Biochemist: The target is an ACT domain-containing protein from Dyadobacter: MENQPAGPSRISIYASDVNNVLSRILHTFGKSRFDVHYIQIFKTEDPELKLIIVEASFPKEMMTLIISRIEKIIEVHRAFAHLEEEQETKAL

The starting nanobody, numbered sequentially along its chain, is: EVQLVESGGGLVQPGRSLTLSCAASGFTSPIFFAGWYRQAPGKQRELVAAILRTAKVYADSVKGRFTISRDNAKNSIYLQMNSLRPEDTALYYCAANERGELFAYWGQGTQVTVSS

This is the structural model for those sequences.
Amino acid sequence: MENQPAGPSRISIYASDVNNVLSRILHTFGKSRFDVHYIQIFKTEDPELKLIIVEASFPKEMMTLIISRIEKIIEVHRAFAHLEEEQETKAL
Amino acid sequence: EVQLVESGGGLVQPGRSLTLSCAASGFTSPIFFAGWYRQAPGKQRELVAAILRTAKVYADSVKGRFTISRDNAKNSIYLQMNSLRPEDTALYYCAANERGELFAYWGQGTQVTVSS
Repeated sequence: MENQPAGPSRISIYASDVNNVLSRILHTFGKSRFDVHYIQIFKTEDPELKLIIVEASFPKEMMTLIISRIEKIIEVHRAFAHLEEEQETKAL
Repeated sequence: EVQLVESGGGLVQPGRSLTLSCAASGFTSPIFFAGWYRQAPGKQRELVAAILRTAKVYADSVKGRFTISRDNAKNSIYLQMNSLRPEDTALYYCAANERGELFAYWGQGTQVTVSS
């Protein structure tokens, strides 16, 4: 049996400029051949802030790198991931 | 360790109200993100409402009916659900993320059932 891809991961991104952020994210995911399942954009009550939710499949070990790259985008205020099965925290 | 515990779910009639609470413990930094999600059988978990600092966001299906709030002193997140409809039936999860942390934590969920 071939290696199965990692299950989908959800990343939440809070940003002030959606277009540049999406462009950078799609470039990164396309270059790495990660499978993007969907992207949603929500307006917040703060007109300067949008919530972008990305669901994609990529190797779990890549998560820290991906979040770090997203947070280096100037328009991104914050990014973080949701792990579907993770209830344990900060056990480092 | 971080724990999120939801409460306040139950069986209610359409048009009624419920308040969900989420008690957060074990956080060592201020909560930066707090949100409520829901999952109906056979569907993906979807965003209902969230707070980033003071900016709130709501799914279109709940705007005007649901209100998210946060009490930072108590590390608690609330969802006031008014004018409940059968399509609001779902398992409701809270999620929270500390400032500077990579991952958001999930609670175990509280069931809301809206039925006559």

Structural biologist: All structures and outcomes here are computed, with a model's interface score deciding each comparison in place of an assay.

Biochemist: What does F to I at position 32, in the binder's CDR1, do?

Structural biologist: It scores below the starting design. F32 rests against target R78, whereas the I32 variant cannot be placed with confidence. A flat ring may suit the arginine's guanidinium group better than a branched chain does.

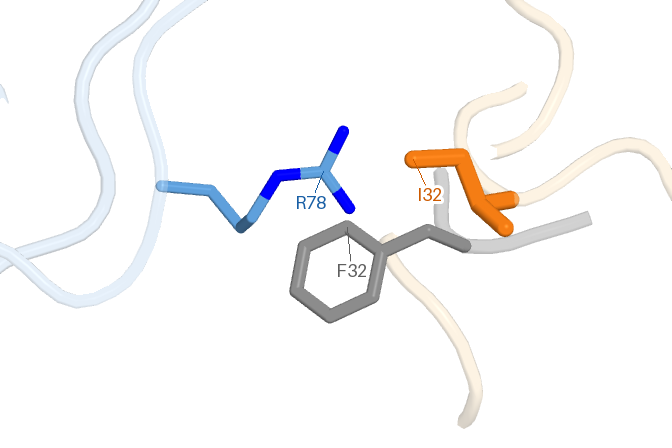
F to I at position 32 near target R78, with the old side chain gray, the new one orange and target residues blue. Only one of the repeated predictions is pictured each time, with dashes for its possible hydrogen bonds; the text counts only contacts that most of the models share.

Biochemist: And V to A at position 57, in CDR2?

Structural biologist: That is predicted to be neutral, so the starting design remains the current lead. V57 touches target F42 and T44, while the shorter alanine reaches only T44. Its contact with F42 seems dispensable.

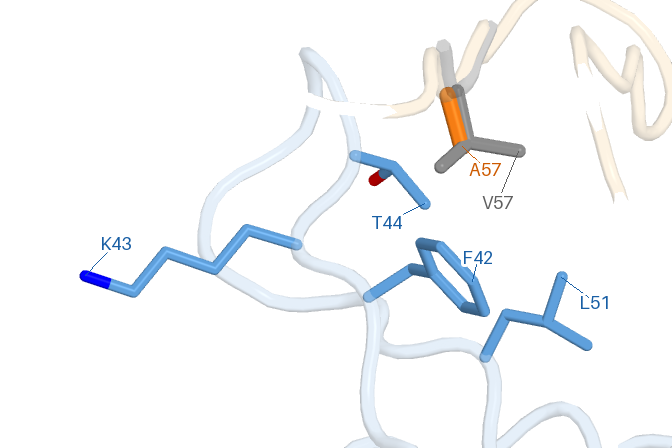
V to A at position 57, with target F42, K43, T44 and L51.

Biochemist: What about T to E at position 28 with L to V at position 102?

Structural biologist: The pair is inferior by the score. T28, in CDR1, has no consistent target contact, but L102, in CDR3, lies against target I67 and makes a backbone hydrogen bond with target A81. The variant has no reliable placement. I suspect the shorter valine, though this trial cannot separate the swaps.

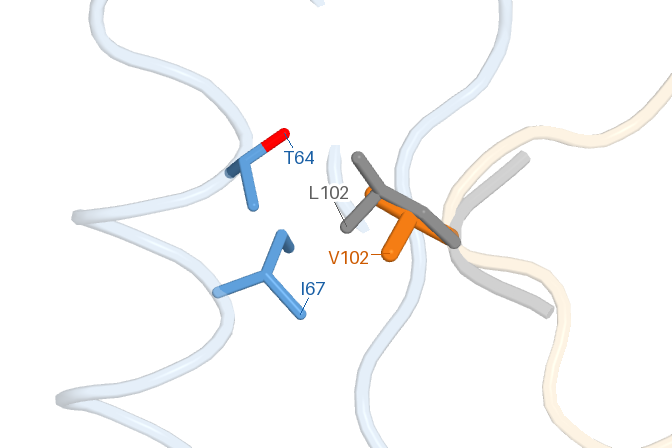
L to V at position 102, with target T64 and I67.

Biochemist: How does F to P at position 32 fare?

Structural biologist: It is expected to reduce affinity. The ring that meets target R78 is gone, and the model settles on no clear arrangement. Proline also restricts the backbone, but since isoleucine scores lower too, losing the ring is the simpler explanation.

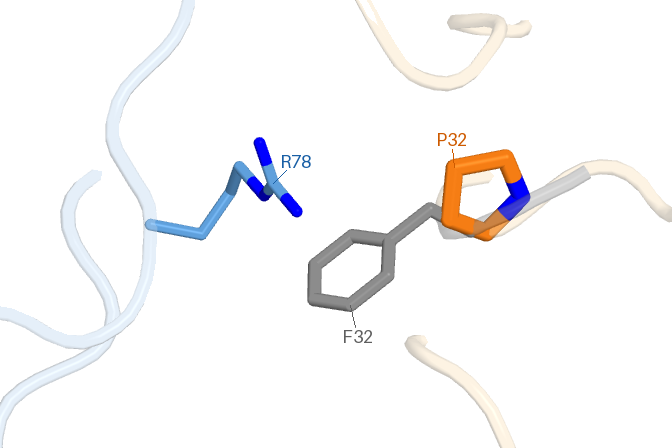
F to P at position 32, beside target R78.

Biochemist: What happens with N to L at position 97, in CDR3?

Structural biologist: It is predicted to be beneficial and becomes the current lead. N97 hydrogen bonds to target R78 and touches target F80. Leucine gives up that bond but stays against F80, and binder Y37 gains a hydrogen bond to target H82. A nonpolar neighbor for the F80 ring is apparently worth more than the polar link.

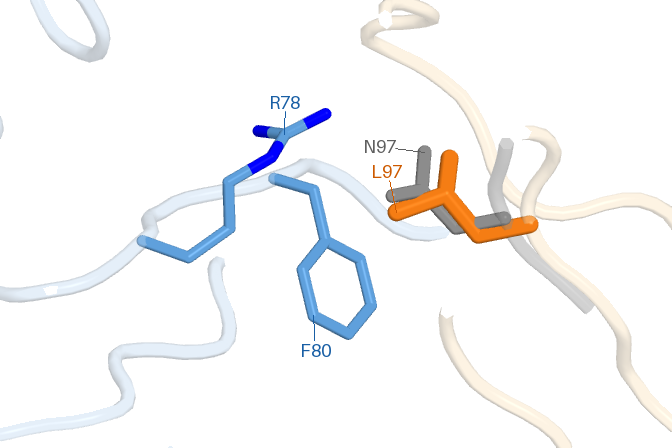
N to L at position 97, with target R78 and F80.

Biochemist: From there, what of L to R at position 52 with E to V at position 101?

Structural biologist: That variant is far less likely to bind, by the model. In the current lead, L52 leans on target Y14 and the E101 backbone hydrogen bonds to target R78. After the swaps, the placement is uncertain. Adding a positive charge and removing a negative one near R78 could be unfavorable.

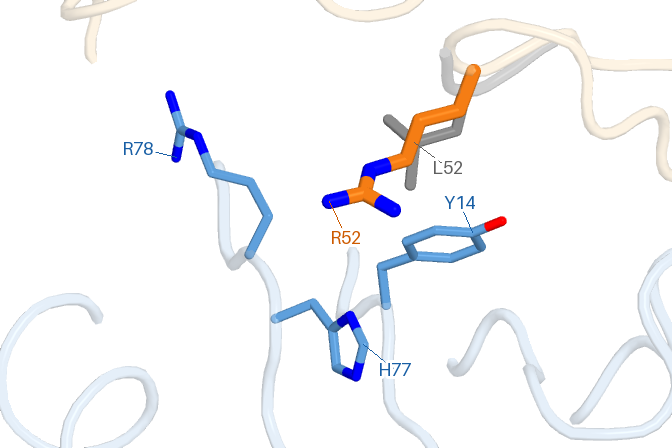
L to R at position 52, overlaid on the earlier design's pose, with target Y14, H77 and R78.

Biochemist: Take K to Y at position 56 with A to I at position 104.

Structural biologist: Together they score below the current lead. Y56 still touches target E45 but lacks the backbone hydrogen bond K56 makes there. I104 keeps alanine's contact with target F80 and backbone bond to target A81, and adds contact with target H82. Binder Y37 loses its bond to H82, while binder F32, L52 and A55 gain contacts. The extra packing may not repay the lost hydrogen bonds.

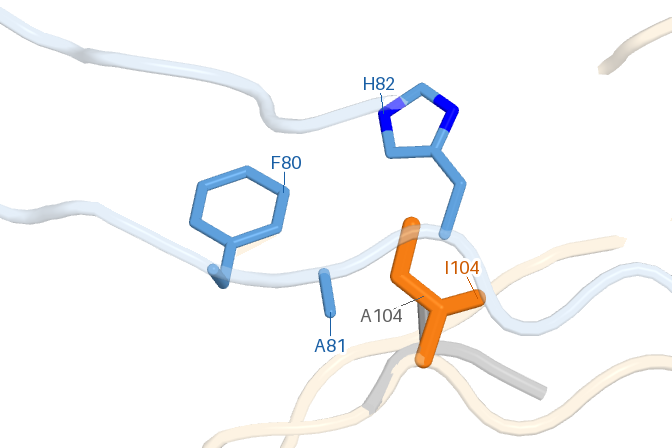
A to I at position 104, with target F80, A81 and H82.

Biochemist: And A to P at position 104?

Structural biologist: It is predicted to be strongly deleterious. The contact with target F80 and the backbone bond to target A81 disappear, leaving proline just grazing A81. Proline has no amide hydrogen to donate, so it probably cannot pair with this target strand. Gains elsewhere, including a hydrogen bond from binder Q44 to target R10, do not compensate.

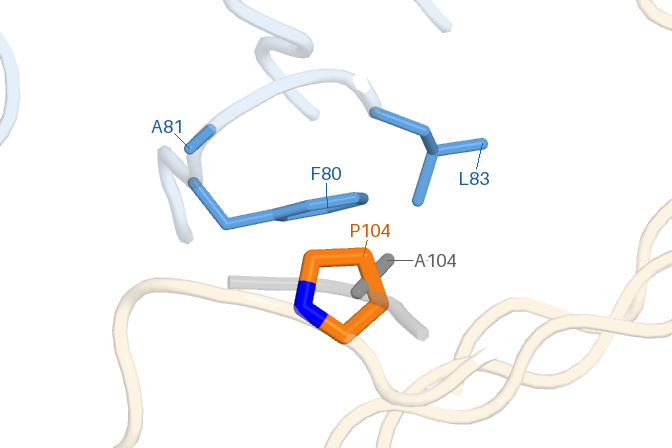
A to P at position 104, with target F80, A81 and L83.

Biochemist: How about L to D at position 52 with E to P at position 101?

Structural biologist: They score far below the current lead. No dependable complex emerges to replace the one with L52 on target Y14 and the E101 backbone bonded to target R78. Aspartate may bury a charge against the ring, and proline may distort CDR3. Either could be responsible.

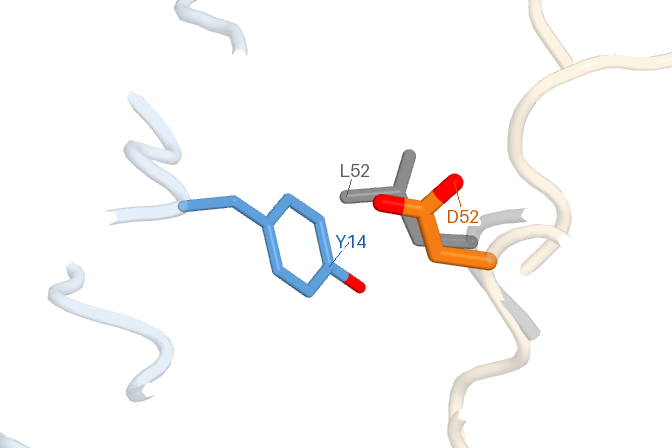
L to D at position 52, beside target Y14.

Biochemist: What comes of A to T at position 55 with L to P at position 102?

Structural biologist: The pair is expected to reduce affinity sharply. A55 only brushes target Y14, T44 and D46, whereas L102 sits against the target helix at T64 and I67 and pairs its backbone with target A81. The model cannot confidently position the variant. Position 102 seems to have more to lose.

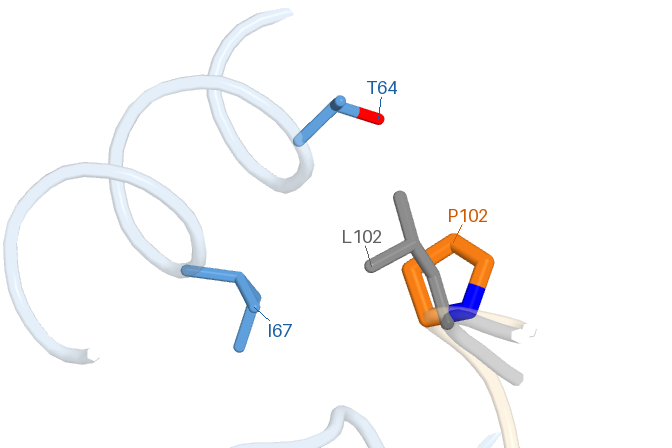
L to P at position 102, with target T64 and I67.

Biochemist: And L to P at position 102 with F to L at position 103?

Structural biologist: That is also far inferior by the score, with no trustworthy placement. Next to L102, binder F103 nestles against target M63, A81 and L83. Leucine might fill that space less well, but the accompanying proline prevents judging it separately.

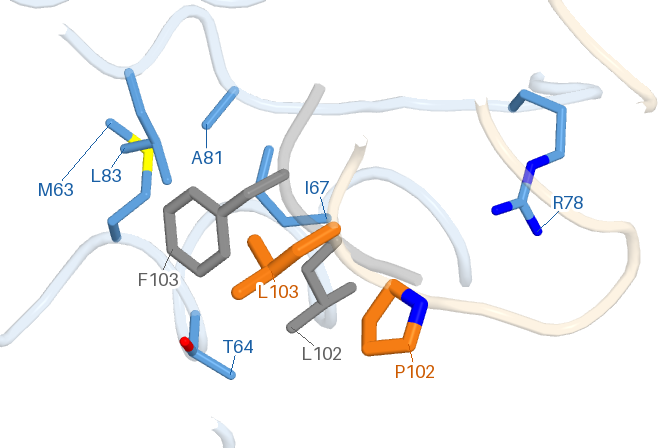
L to P at position 102 and F to L at position 103, with target M63, T64, I67, A81 and L83.

Biochemist: What does L to P at position 102 do alone?

Structural biologist: It makes the nanobody much less likely to bind, by the model, and again leaves its position unresolved. This swap is therefore enough to account for a large drop in both preceding trials. Proline plausibly disrupts the backbone pairing with target A81 while removing leucine's reach to the helix.

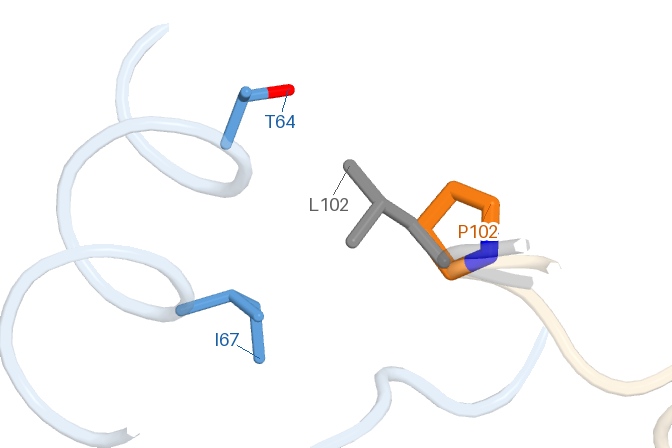
L to P at position 102, near target T64 and I67.

Biochemist: And L to Y at position 102?

Structural biologist: It scores far below the current lead. Tyrosine keeps the backbone amide, yet no convincing complex forms. Its ring may be too bulky for leucine's place by target T64 and I67. Taken with the proline and valine trials, this suggests a site particular about shape.

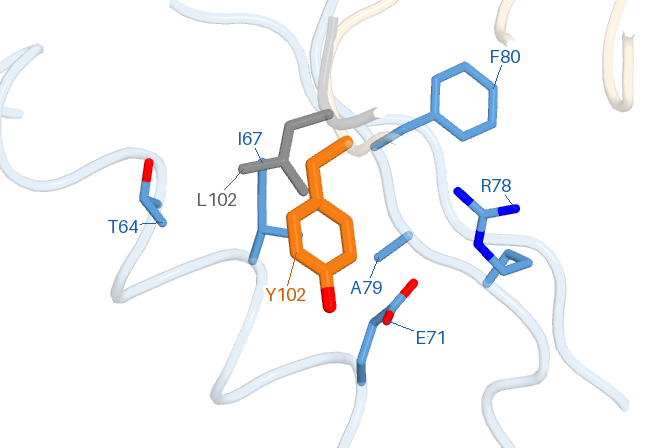
L to Y at position 102, with target T64, I67, E71 and R78 to F80.

Biochemist: What about L to F at position 97 with Y to K at position 105?

Structural biologist: The combination is predicted to be highly deleterious. L97 lies against target F80 and Y105 skims target L83, but the variant's contacts are too uncertain to read. Phenylalanine could crowd F80, or lysine could suit the nonpolar L83 poorly.

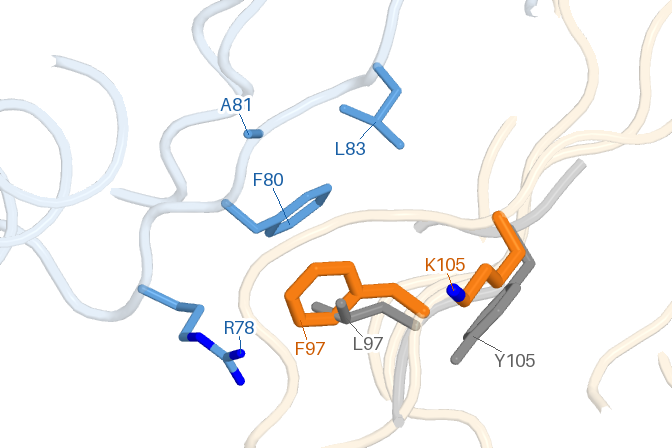
L to F at position 97 and Y to K at position 105, with target R78, F80, A81 and L83.

Biochemist: How does V to A at position 57 fare with E to G at position 101?

Structural biologist: This variant is superior by the score, and both swaps enter the current lead. A57 again keeps target T44 and loses target F42. G101 retains the backbone bond to target R78, and binder F33 gains contact with target Y14. Since A57 alone is neutral in the starting design, glycine is the likelier contributor, perhaps by letting the loop relax, but no trial isolates it.

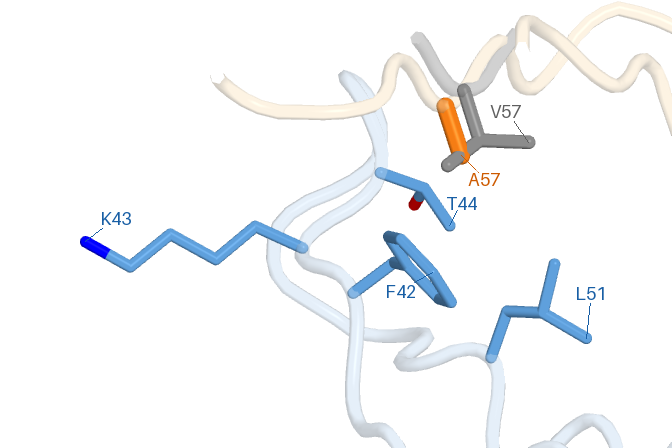
V to A at position 57, near target F42, K43, T44 and L51.

Biochemist: What of L to F at position 52 with A to N at position 55?

Structural biologist: They are expected to enhance affinity, and both are carried forward. F52 keeps leucine's contact with target Y14 and also reaches target L49 and R78. Where A55 hardly meets the target, N55 hydrogen bonds to target T44 and the backbone of E45 and D46, and rests against D46. A broader ring and a polar partner for that loop both look useful, though their shares are unknown.

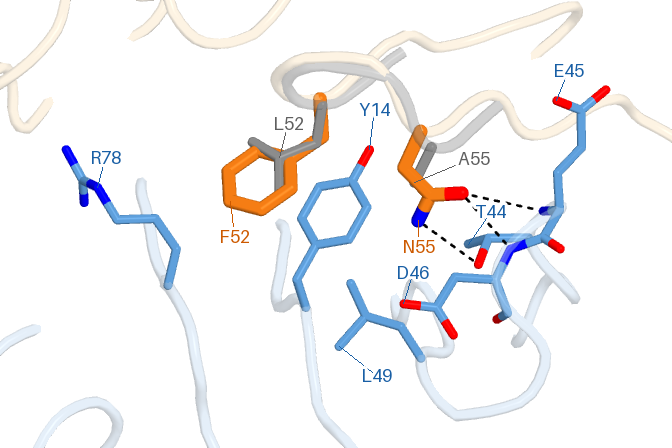
L to F at position 52 and A to N at position 55, with target Y14, T44, E45, D46, L49 and R78.

Biochemist: Then F to L at position 52 with N to F at position 55?

Structural biologist: That scores far below the current lead. L52 touches only target Y14, giving up L49 and R78. F55 lies against target D46 and L49, but its ring cannot make asparagine's hydrogen bonds. This target loop appears to prefer a polar partner, although the smaller residue at 52 may also cost something.

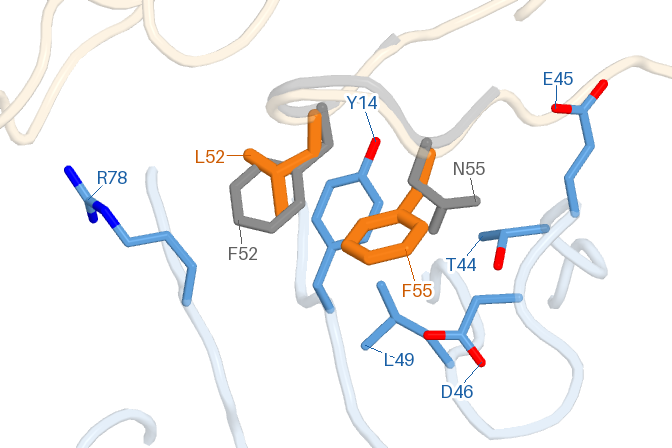
F to L at position 52 and N to F at position 55, with target Y14, T44, E45, D46, L49 and R78.

Biochemist: And A to R at position 50 with F to W at position 52?

Structural biologist: By the model, that variant is much less likely to bind, and its placement is unreliable. A50 lightly touches target Y14 and L51, and F52 already lies against Y14. Enlarging both may overfill the space, with arginine also bringing charge to a largely nonpolar patch.

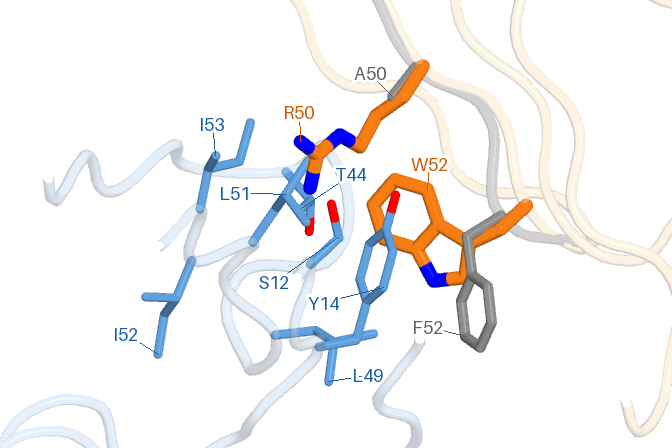
A to R at position 50 and F to W at position 52, overlaid on the earlier design's pose, with target residues including Y14, L49, L51 and I53.

Biochemist: What about G to S at position 100 with G to S at position 101?

Structural biologist: They are predicted to be neutral, so the current lead stands. S100 loses glycine's faint contact with target R78, S101 preserves the backbone bond to it, and the backbone of binder R99 gains another. Small side chains seem tolerated here, perhaps because the main chain does the bonding.

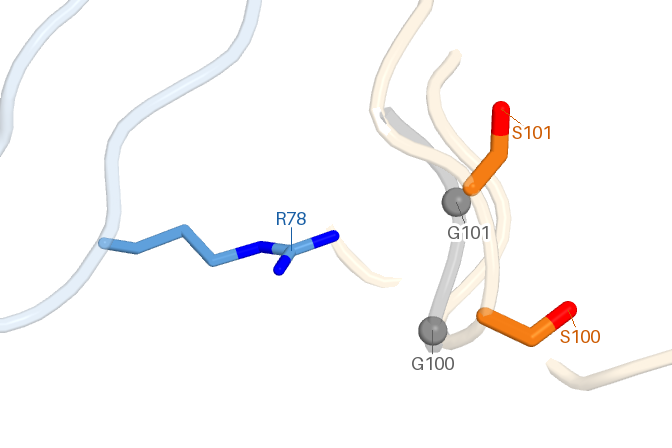
G to S at positions 100 and 101, beside target R78.

Biochemist: Which design ranks highest overall?

Structural biologist: The one carrying F52, N55, A57, L97 and G101, which scores far above the start and has a confidently predicted interface: EVQLVESGGGLVQPGRSLTLSCAASGFTSPIFFAGWYRQAPGKQRELVAAIFRTNKAYADSVKGRFTISRDNAKNSIYLQMNSLRPEDTALYYCAALERGGLFAYWGQGTQVTVSS

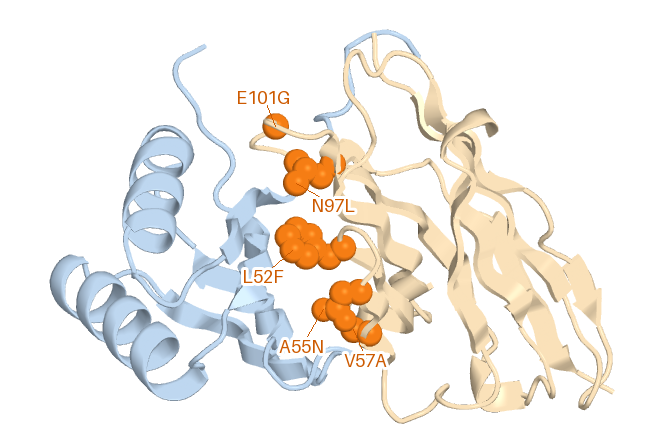
The whole final complex, with the target pale blue, the binder pale orange and side chains that differ from the start as orange spheres.

Biochemist: So what does this target want from a binder?

Structural biologist: The predictions favor a CDR3 that pairs its backbone with the target, through binder L102 and A104 to target A81, and A104 to target L83. They favor leucine at 102, alanine at 104 and leucine at 97 against target F80, with binder F103 against target M63 and L83. Glycine or serine serves at 100 and 101.

Elsewhere, they favor phenylalanine at binder positions 32 and 52, both meeting target R78, and asparagine at 55 bonding to the target loop from T44 to D46. Binder K56 adds a backbone bond there, and 57 accepts valine or alanine. Binder F33 and the framework residues Y37, Q44, R45, L47 and W106 also contact the target, though no trial varies them.

They disfavor proline at binder positions 32, 102 and 104, isoleucine at 32 and tyrosine at 102. On the weaker evidence of paired swaps, they also disfavor charge at 52 and bulky replacements at 50, 55 and 97.